Biochemist: The target is succinate dehydrogenase assembly factor 2 from Geminicoccus, or possibly one domain of it, and the binder is a 75-residue minibinder.

Target: MTETTEDRKKRLFYQSHHRGQVENDILLGRFARRHLDSFDDQALDALERLLGEADVDIWAWVTDMQPLPARHDNEVFALLRAEANRKA

Starting binder: MSYEELKREIAEFIIDNWSEIKKSPEAKELRKLVQRLMGYINGGDEEHREDLEKLFEEFVKIVREQKEAEKEEEQ

This is the structural model for those sequences.
């Protein structure tokens, strides 16, 4: 039994909003609200891999406190970094 | 305001102003303040609320002063 794309998007949307660190909840939540509905399966795969990482690591990569690993060097992470650099 | 709402407001301010913090001439100092703020909101409990509020007020002042200075240079 496979998960539908809509069920997958609902699950990843939930995961993006429920990280446990406030800054990641806000940033990933804004990112998911802006982009997630438009993602194809390849982008959903990339997002799911990223959401499997620890919150401190995601934050460190987004803020350039640590270099981004090659496994996450993709368009999904570029959109996340752009979300973090978006002017309010 | 609840302590959880305060923590969220601080995180939102940091995220909303990250582009200015990142390119600031004082980016190293501002990053240290961000790290201290994050330590409180993710690791500290409510007994440190007054210290957190004081640190946040200092941070907001610095960020706003930098934004005003940048606008004057661009004019």
């Amino acid at each position: 039994m496979t998960e539908t794309t809509e069920d997958r998007k609902k699950r990843l949307f939930y995961q993006s909003h429920h990280r446990g660190q406030v800054e990641n909840d806000i940033l990933l939540g804004r990112f998911a609200r802006r982009h997630l509905d438009s993602f194809d399966d390849q982008a959903l795969d990339a997002l799911e891999r990223l959401l499997g990482e620890a919150d401190v690591d995601i934050w460190a990569w987004v803020t350039d406190m640590q270099p981004l690993p090659a496994r996450h060097d993709n368009e999904v992470f570029a959109l996340l970094r752009a979300e973090a650099n978006r002017k309010a | 305001m609840s302590y959880e709402e305060l923590k969220r407001e601080i995180a939102e301010f940091i995220i909303d102003n990250w582009s200015e913090i990142k390119k600031s001439p004082e980016a190293k100092e501002l990053r240290k303040l961000v790290q201290r703020l994050m330590g409180y909101i993710n690791g500290g409990d409510e007994e440190h609320r007054e210290d957190l509020e004081k640190l946040f007020e200092e941070f907001v002042k610095i960020v706003r002063e930098q934004k005003e200075a940048e606008k004057e240079e661009e004019q």

How do they fit together?

Structural biologist: All structures and binding effects here are model predictions, and experiments might show otherwise. The binder's first helix lays A11, I14 and I15 across a patch formed by target V22, E23, I26, L27 and W59. Binder D16 and K22 form salt bridges with target R30 and D64, respectively. The second helix adds Q35, M38 and N42, around target M65, W59, E23 and Q21.

Biochemist: Take I15L in the binder's first helix, where isoleucine touches target E23, I26, L27 and W59. How would you describe its impact on binding?

Structural biologist: Negligible, by prediction, so the parent sequence stays. Leucine loses E23 but keeps the three hydrophobic partners, which probably suit either isomer.

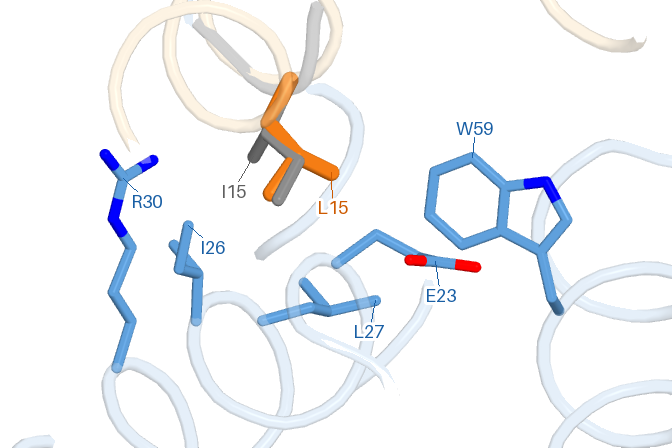
I15L beside target E23, I26, L27, R30 and W59, with the old side chain gray, the new one orange and target residues blue. These views use one predicted model apiece and draw its polar contacts as dashes; the text counts only contacts that most of the models share.

Biochemist: Should I15V, at the same spot, be considered a gain-of-binding variant?

Structural biologist: Yes, it is predicted to gain binding, and it becomes the parent sequence. Valine keeps all of isoleucine's partners, and binder R31 now reaches target M65. Perhaps the shorter branched side chain fits the patch more easily.

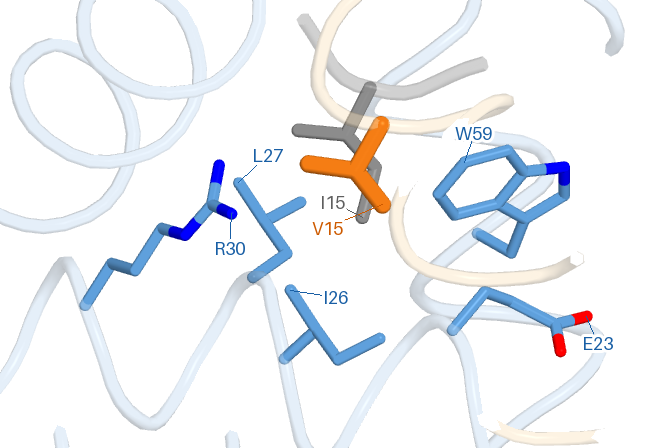
I15V with target E23, I26, L27, R30 and W59.

Biochemist: Binder K28, in the second helix, has no lasting contact with the target. Hypothetically, would K28R make binding worse or better?

Structural biologist: Neither, in the model, so K28 stays. Arginine keeps the charge and also finds no partner. Binder K22 gains a salt bridge to target D64 while binder R31 leaves target M65, with no apparent net effect.

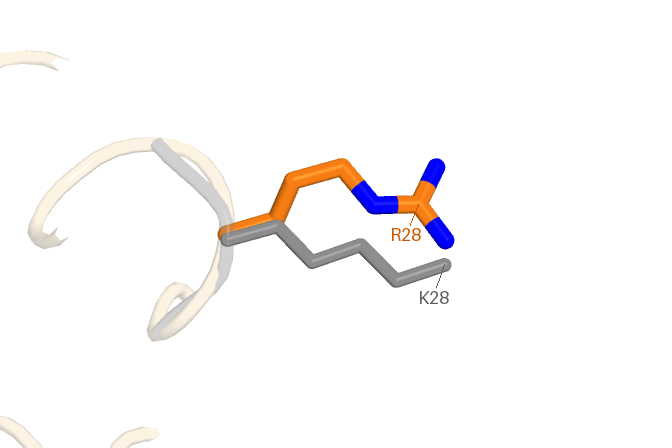
K28R, with no target residue near enough to draw.

Biochemist: R49, in the binder's third helix, is also off the interface. Tell me if R49Y compromises binding.

Structural biologist: Yes, predicted binding is compromised, and R49 stays. Tyrosine makes no contact either, though binder K22 trades a hydrogen bond with target N85 for the D64 salt bridge. The contacts offer no clear explanation.

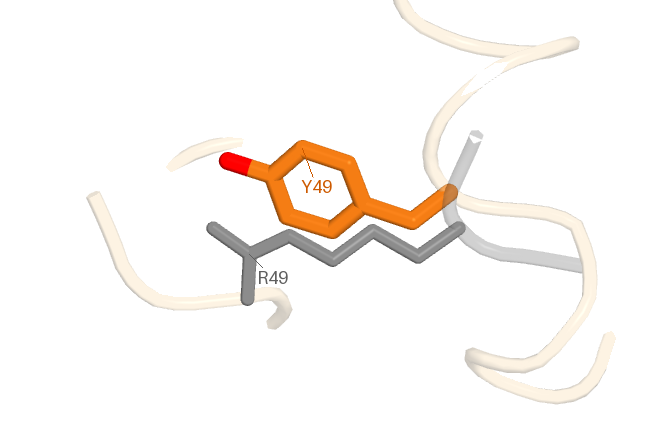
R49Y, with no target residue in drawing range.

Biochemist: Binder S19 rests against target N85. Is the S19A variant predicted to be the better binder?

Structural biologist: No, it is predicted comparable and is not kept. Alanine still touches N85, which suggests that the serine hydroxyl adds little.

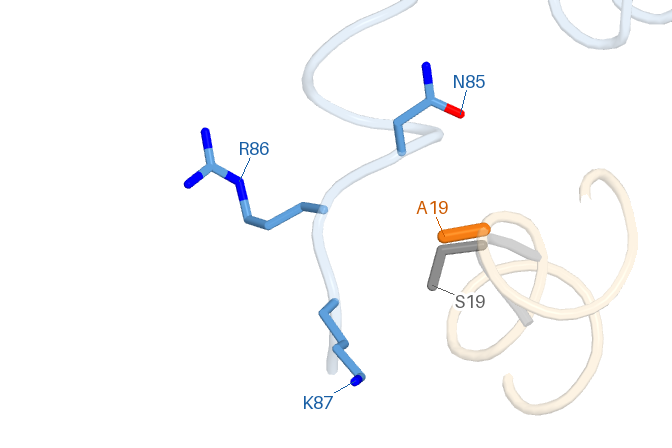
S19A with target N85, R86 and K87.

Biochemist: Next come R31M, V60I and E73A together. Binder R31 hydrogen-bonds to the backbone of target T63 and touches M65; the other two, in the third helix, make no contact. What happens to binding?

Structural biologist: It goes up sharply in the prediction, giving a new parent sequence. M31 only grazes target W59 and M65, and I60 and A73 stay clear. Elsewhere, binder K7 gains target V22, I14 gains target E23, and W18 hydrogen-bonds to target N85, while binder R8 and M38 lose contacts. Methionine may suit its hydrophobic neighbors better, but no single substitution can take the credit.

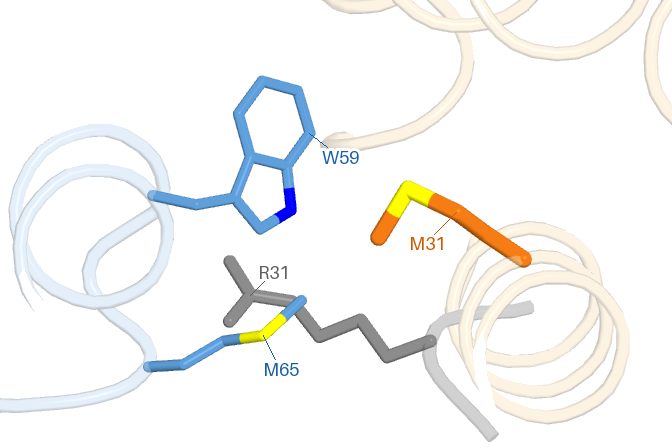
R31M near target W59 and M65, with the old binder laid onto the new pose.

Biochemist: Now I14L, D16S, K22P and K23V, all in the first helix. I14 touches target E23 and W59, D16 pairs with target R30 and touches A88, K22 hydrogen-bonds to target N85, and K23 sits near the like charge of target K87. What is the impact?

Structural biologist: Strongly negative, as modelled, so none is kept. L14 retains only W59, S16 reduces the salt bridge to a hydrogen bond, P22 loses contact, and V23 just brushes the target's T63 to M65 stretch. Lost polar contacts and a helix-disrupting proline could both contribute.

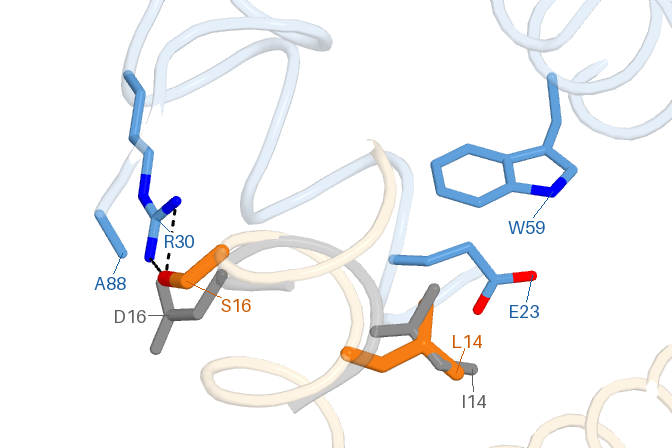
D16S and I14L with target E23, R30, W59 and A88.

Biochemist: Consider R8K, I14V and M31R. Binder R8 touches target V22, I14 spans target E23 and W59, and M31 skims target W59 and M65. Is this a gain-of-binding variant?

Structural biologist: No, it is predicted to lose a great deal, and the parent sequence stands. K8 keeps V22 and R31 meets M65, but V14 loses E23. Binder V15 also leaves target L27, and binder W18 loses its hydrogen bond. The first helix may sit less snugly, though the cause isn't isolated.

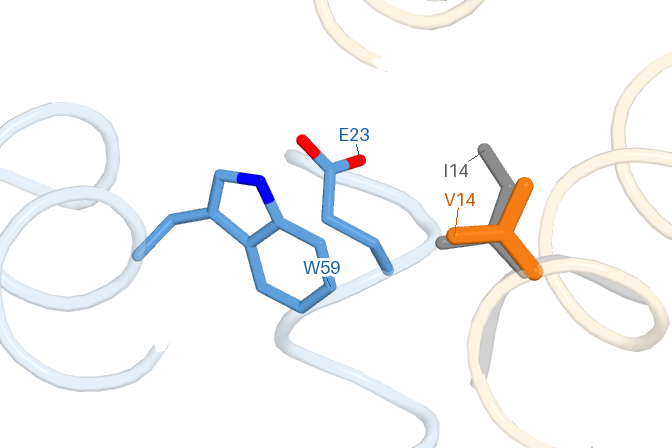
I14V with target E23 and W59.

Biochemist: What about I14H, D16A and Q35I? Binder I14 lies against target W59 and E23, D16 pairs with target R30, and Q35 hydrogen-bonds to target E23. Worse or better?

Structural biologist: Predicted far worse, and discarded. The model cannot place the binder reliably, so I can't describe new contacts. Plausibly, removing both polar links while making position 14 less hydrophobic costs too much.

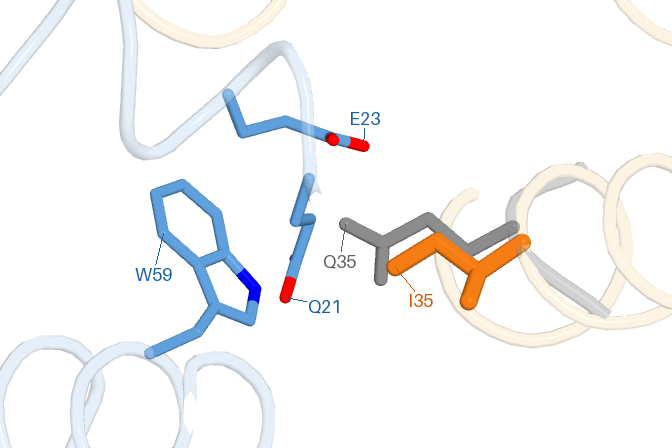
Q35I with target Q21, E23 and W59, the variant laid onto the earlier design's pose.

Biochemist: Q35L alone changes that second-helix glutamine, with its hydrogen bond to target E23. Does it compromise binding?

Structural biologist: Yes, computed binding falls, so Q35 stays. Leucine settles against target W59 but cannot hydrogen-bond to the carboxylate, and binder I14 loses E23 too. I infer that a polar partner for E23 is worth more here than extra hydrophobic contact.

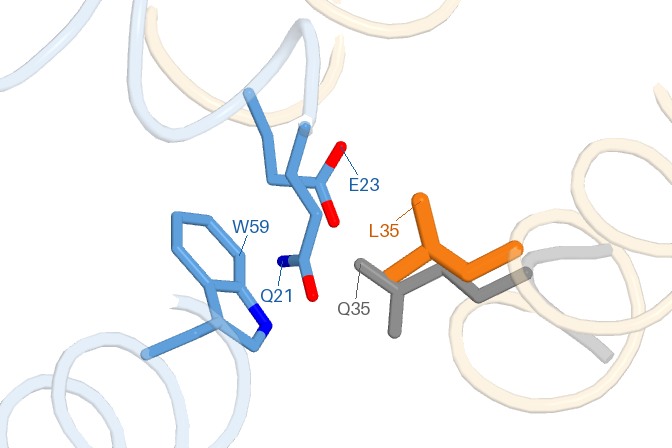
Q35L with target Q21, E23 and W59.

Biochemist: Take K7V, A11M and K23A. Binder K7 touches target V22, A11 lies against target V22 and E23, and K23 is near target K87. Is this predicted to be the better binder?

Structural biologist: No, predicted much worse, with no dependable placement, and it is dropped. Methionine may be too large for the space alanine occupies, outweighing any relief of repulsion from target K87.

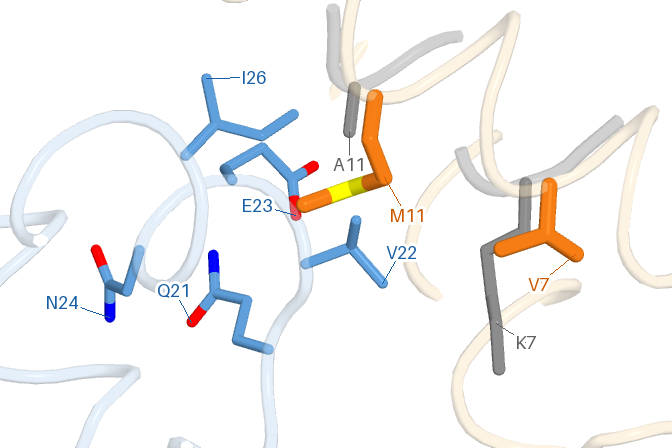
A11M and K7V with target Q21, V22, E23, N24 and I26, the variant laid onto the earlier design's pose.

Biochemist: Then I14V, V15S and D16L. These binder neighbors cover target E23 and W59, target E23, I26 and L27, and target R30 and A88, respectively. What happens to binding?

Structural biologist: It is expected to drop steeply, so the parent sequence stays. The bound arrangement is uncertain. Serine would put a hydroxyl against hydrophobic side chains, and leucine cannot pair with R30; either could hurt.

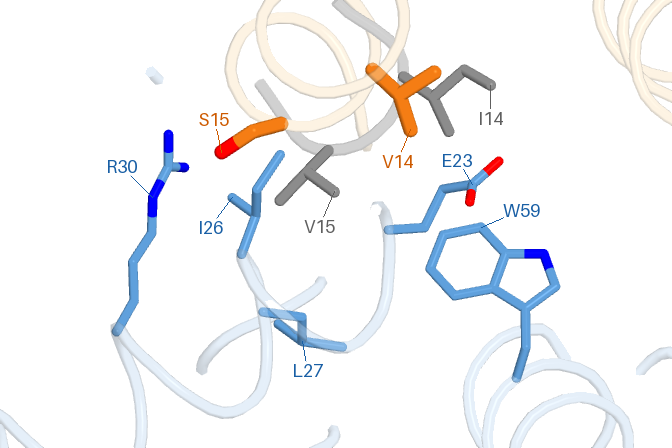
V15S and I14V with target E23, I26, L27, R30 and W59, the variant laid onto the earlier design's pose.

Biochemist: Now K7R, A11K, E12L and V15I. Binder K7 and A11 meet target V22, E12 meets target I26, and V15 sits on the E23, I26 and L27 patch. How would you describe the impact?

Structural biologist: Very negative in the prediction, with no trustworthy complex, and nothing carries forward. Isoleucine at 15 is accommodated in the starting design, so I suspect the long, charged lysine at 11 more, but it isn't tested alone.

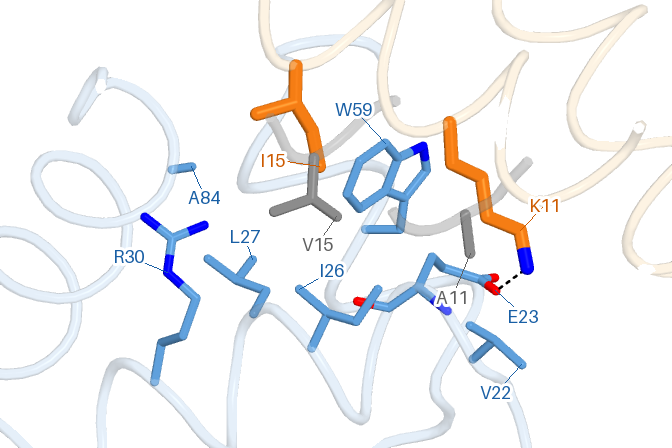
V15I and A11K with target V22, E23, I26, L27, R30, W59 and A84.

Biochemist: Consider W18F, S19E and Q35R. Binder W18 touches target T63 and A84 and hydrogen-bonds to N85, S19 grazes target A84 through K87, and Q35 bonds to target E23. Does this variant gain binding?

Structural biologist: No, it loses heavily in the model and is set aside. Its position on the target is unresolved. Arginine and glutamate could in principle pair with target E23 and K87, but their greater length may not fit.

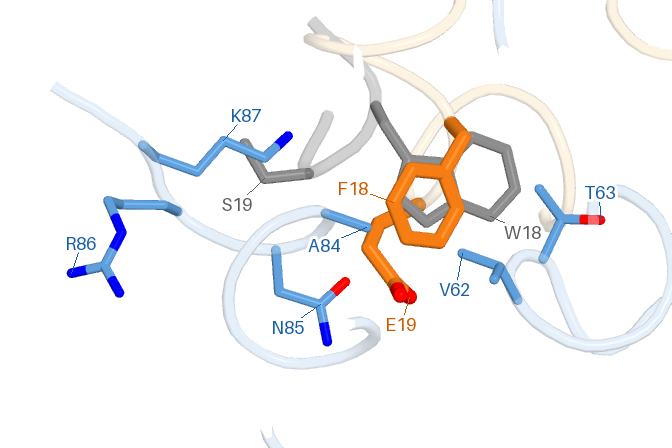
W18F and S19E with target V62, T63, A84, N85, R86 and K87.

Biochemist: Binder E57, in the third helix, doesn't engage the target. Would E57K make binding worse or better?

Structural biologist: Much worse, by prediction, so E57 stays. Lysine makes no contact either, yet binder K7, I14 and V15 each lose a partner while K22 and M38 gain some. The charge reversal may disturb the binder's own helices; direct contacts don't explain it.

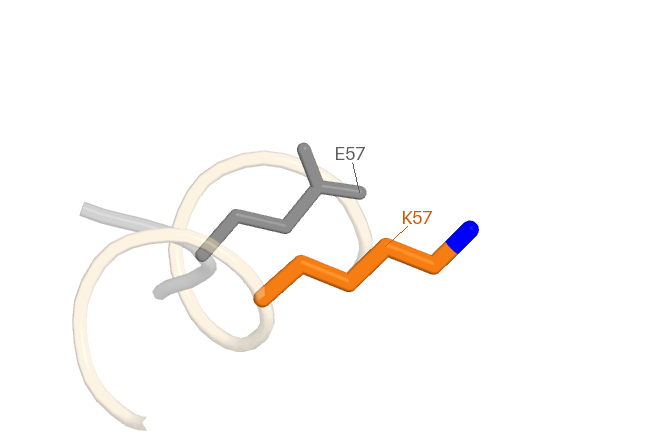
E57K, with no target residue close enough to show.

Biochemist: Next are W18L, A27L, M38I and E47K. Binder W18 contacts target T63, A84 and N85, M38 brushes target E23, and A27 and E47 have no target partners. Tell me if this compromises binding.

Structural biologist: It doesn't; it strengthens predicted binding and becomes the parent sequence. L18 gives up T63 and the N85 hydrogen bond, keeps A84 and gains target W59. The other new residues make no lasting contact. Binder K22 now reaches target T63 and the backbone of V62, and binder R8 regains target I26. The smaller leucine may let the helix settle closer, though the four substitutions share the credit.

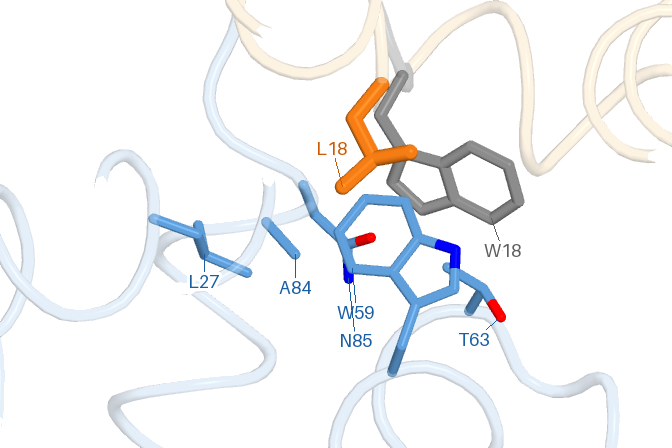
W18L with target L27, W59, T63, A84 and N85.

Biochemist: Take V15F, M31L and Q35M. Binder V15 touches target E23, I26 and L27, M31 now rests on target W59, and Q35 bonds to target E23. Is this predicted to bind better?

Structural biologist: No, predicted far worse, without a credible docking, and it is not kept. Phenylalanine may overfill a site that suits valine, and methionine, like leucine, cannot replace glutamine's hydrogen bond.

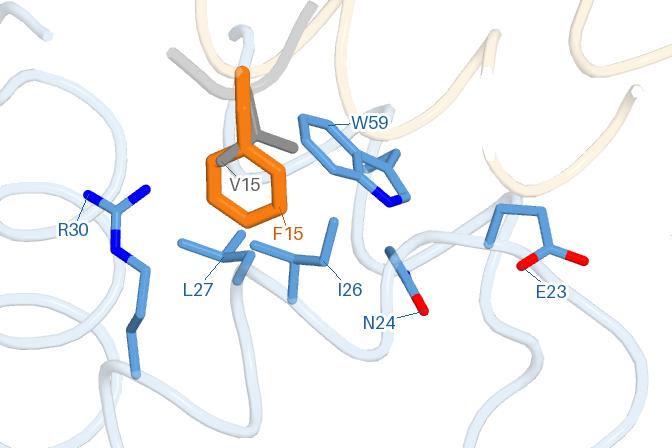
V15F with target E23, N24, I26, L27, R30 and W59.

Biochemist: Binder K28 now skims target T63, D64 and M65. What happens to binding with K28P?

Structural biologist: It stays put in the model, so K28 remains. Proline makes no contact, and nearby contacts reshuffle, with binder M31 moving from target W59 to M65. With arginine also neutral, this side chain seems to matter little.

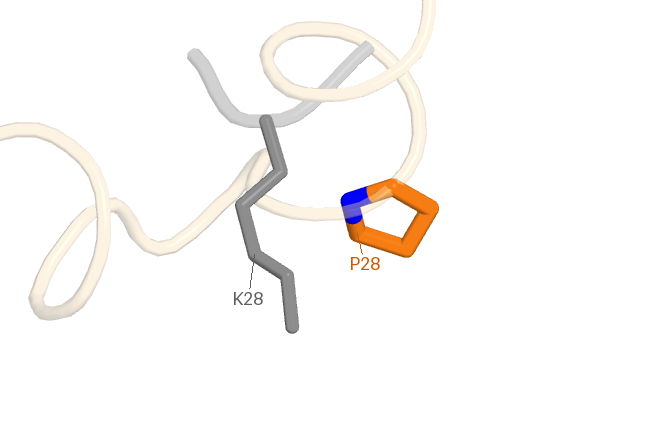
K28P, with the old binder laid onto the new pose and no target residue in range.

Biochemist: Consider A11E, L18S, K22N and Q35N. Binder A11 touches target V22 and E23, and L18 target W59 and A84. K22 engages target V62, T63, D64 and N85, and Q35 bonds to target E23. What is the impact?

Structural biologist: Severely negative, as computed, with no reliable bound structure, so it is dropped. Glutamate would sit beside the like-charged E23, serine removes hydrophobic surface, and both asparagines may fall short of their partners.

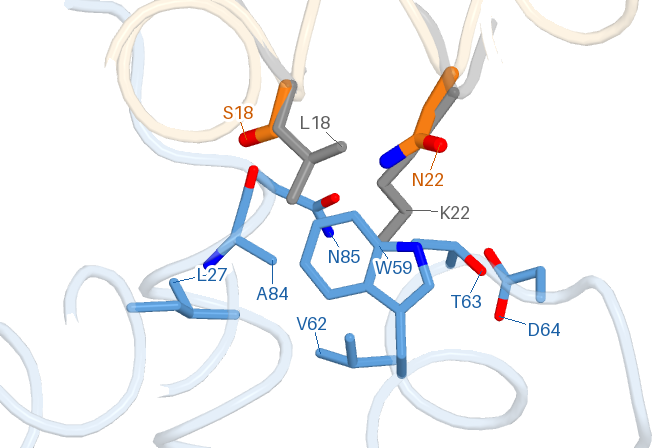
K22N and L18S with target L27, W59, V62, T63, D64, A84 and N85, the variant laid onto the earlier design's pose.

Biochemist: Which design comes out best overall?

Structural biologist: The one carrying I15V, W18L, A27L, R31M, M38I, E47K, V60I and E73A. It is predicted to bind far better than the start, with a confidently modelled interface.

Final binder: MSYEELKREIAEFIVDNLSEIKKSPELKELMKLVQRLIGYINGGDEKHREDLEKLFEEFIKIVREQKEAEKEAEQ

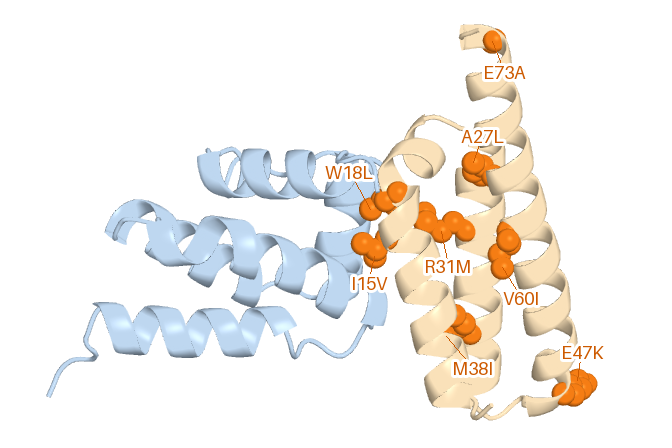
The final complex, with the target pale blue, the binder pale orange and side chains that differ from the start as orange spheres.

Biochemist: So what does this target want from a binder?

Structural biologist: The predictions favor a helix with compact hydrophobic side chains: A11 against target V22 and E23, V15 against target I26 and L27, and I14 and L18 against target W59, which M31 joins from the second helix. Around them they favor polar partners: binder D16 for target R30, Q35 for target E23, and K22 for target D64 and nearby hydrogen-bond acceptors. Binder positions 19 and 28 tolerate the single substitutions tried.

They disfavor bulk or charge at binder position 11, polar or aromatic residues at 15, and loss of those polar partners. Most of that evidence comes from combined substitutions; only the preferences for V15 and Q35 are isolated at the interface. Positions away from the target need care too, since R49Y and E57K each lower predicted binding without touching it.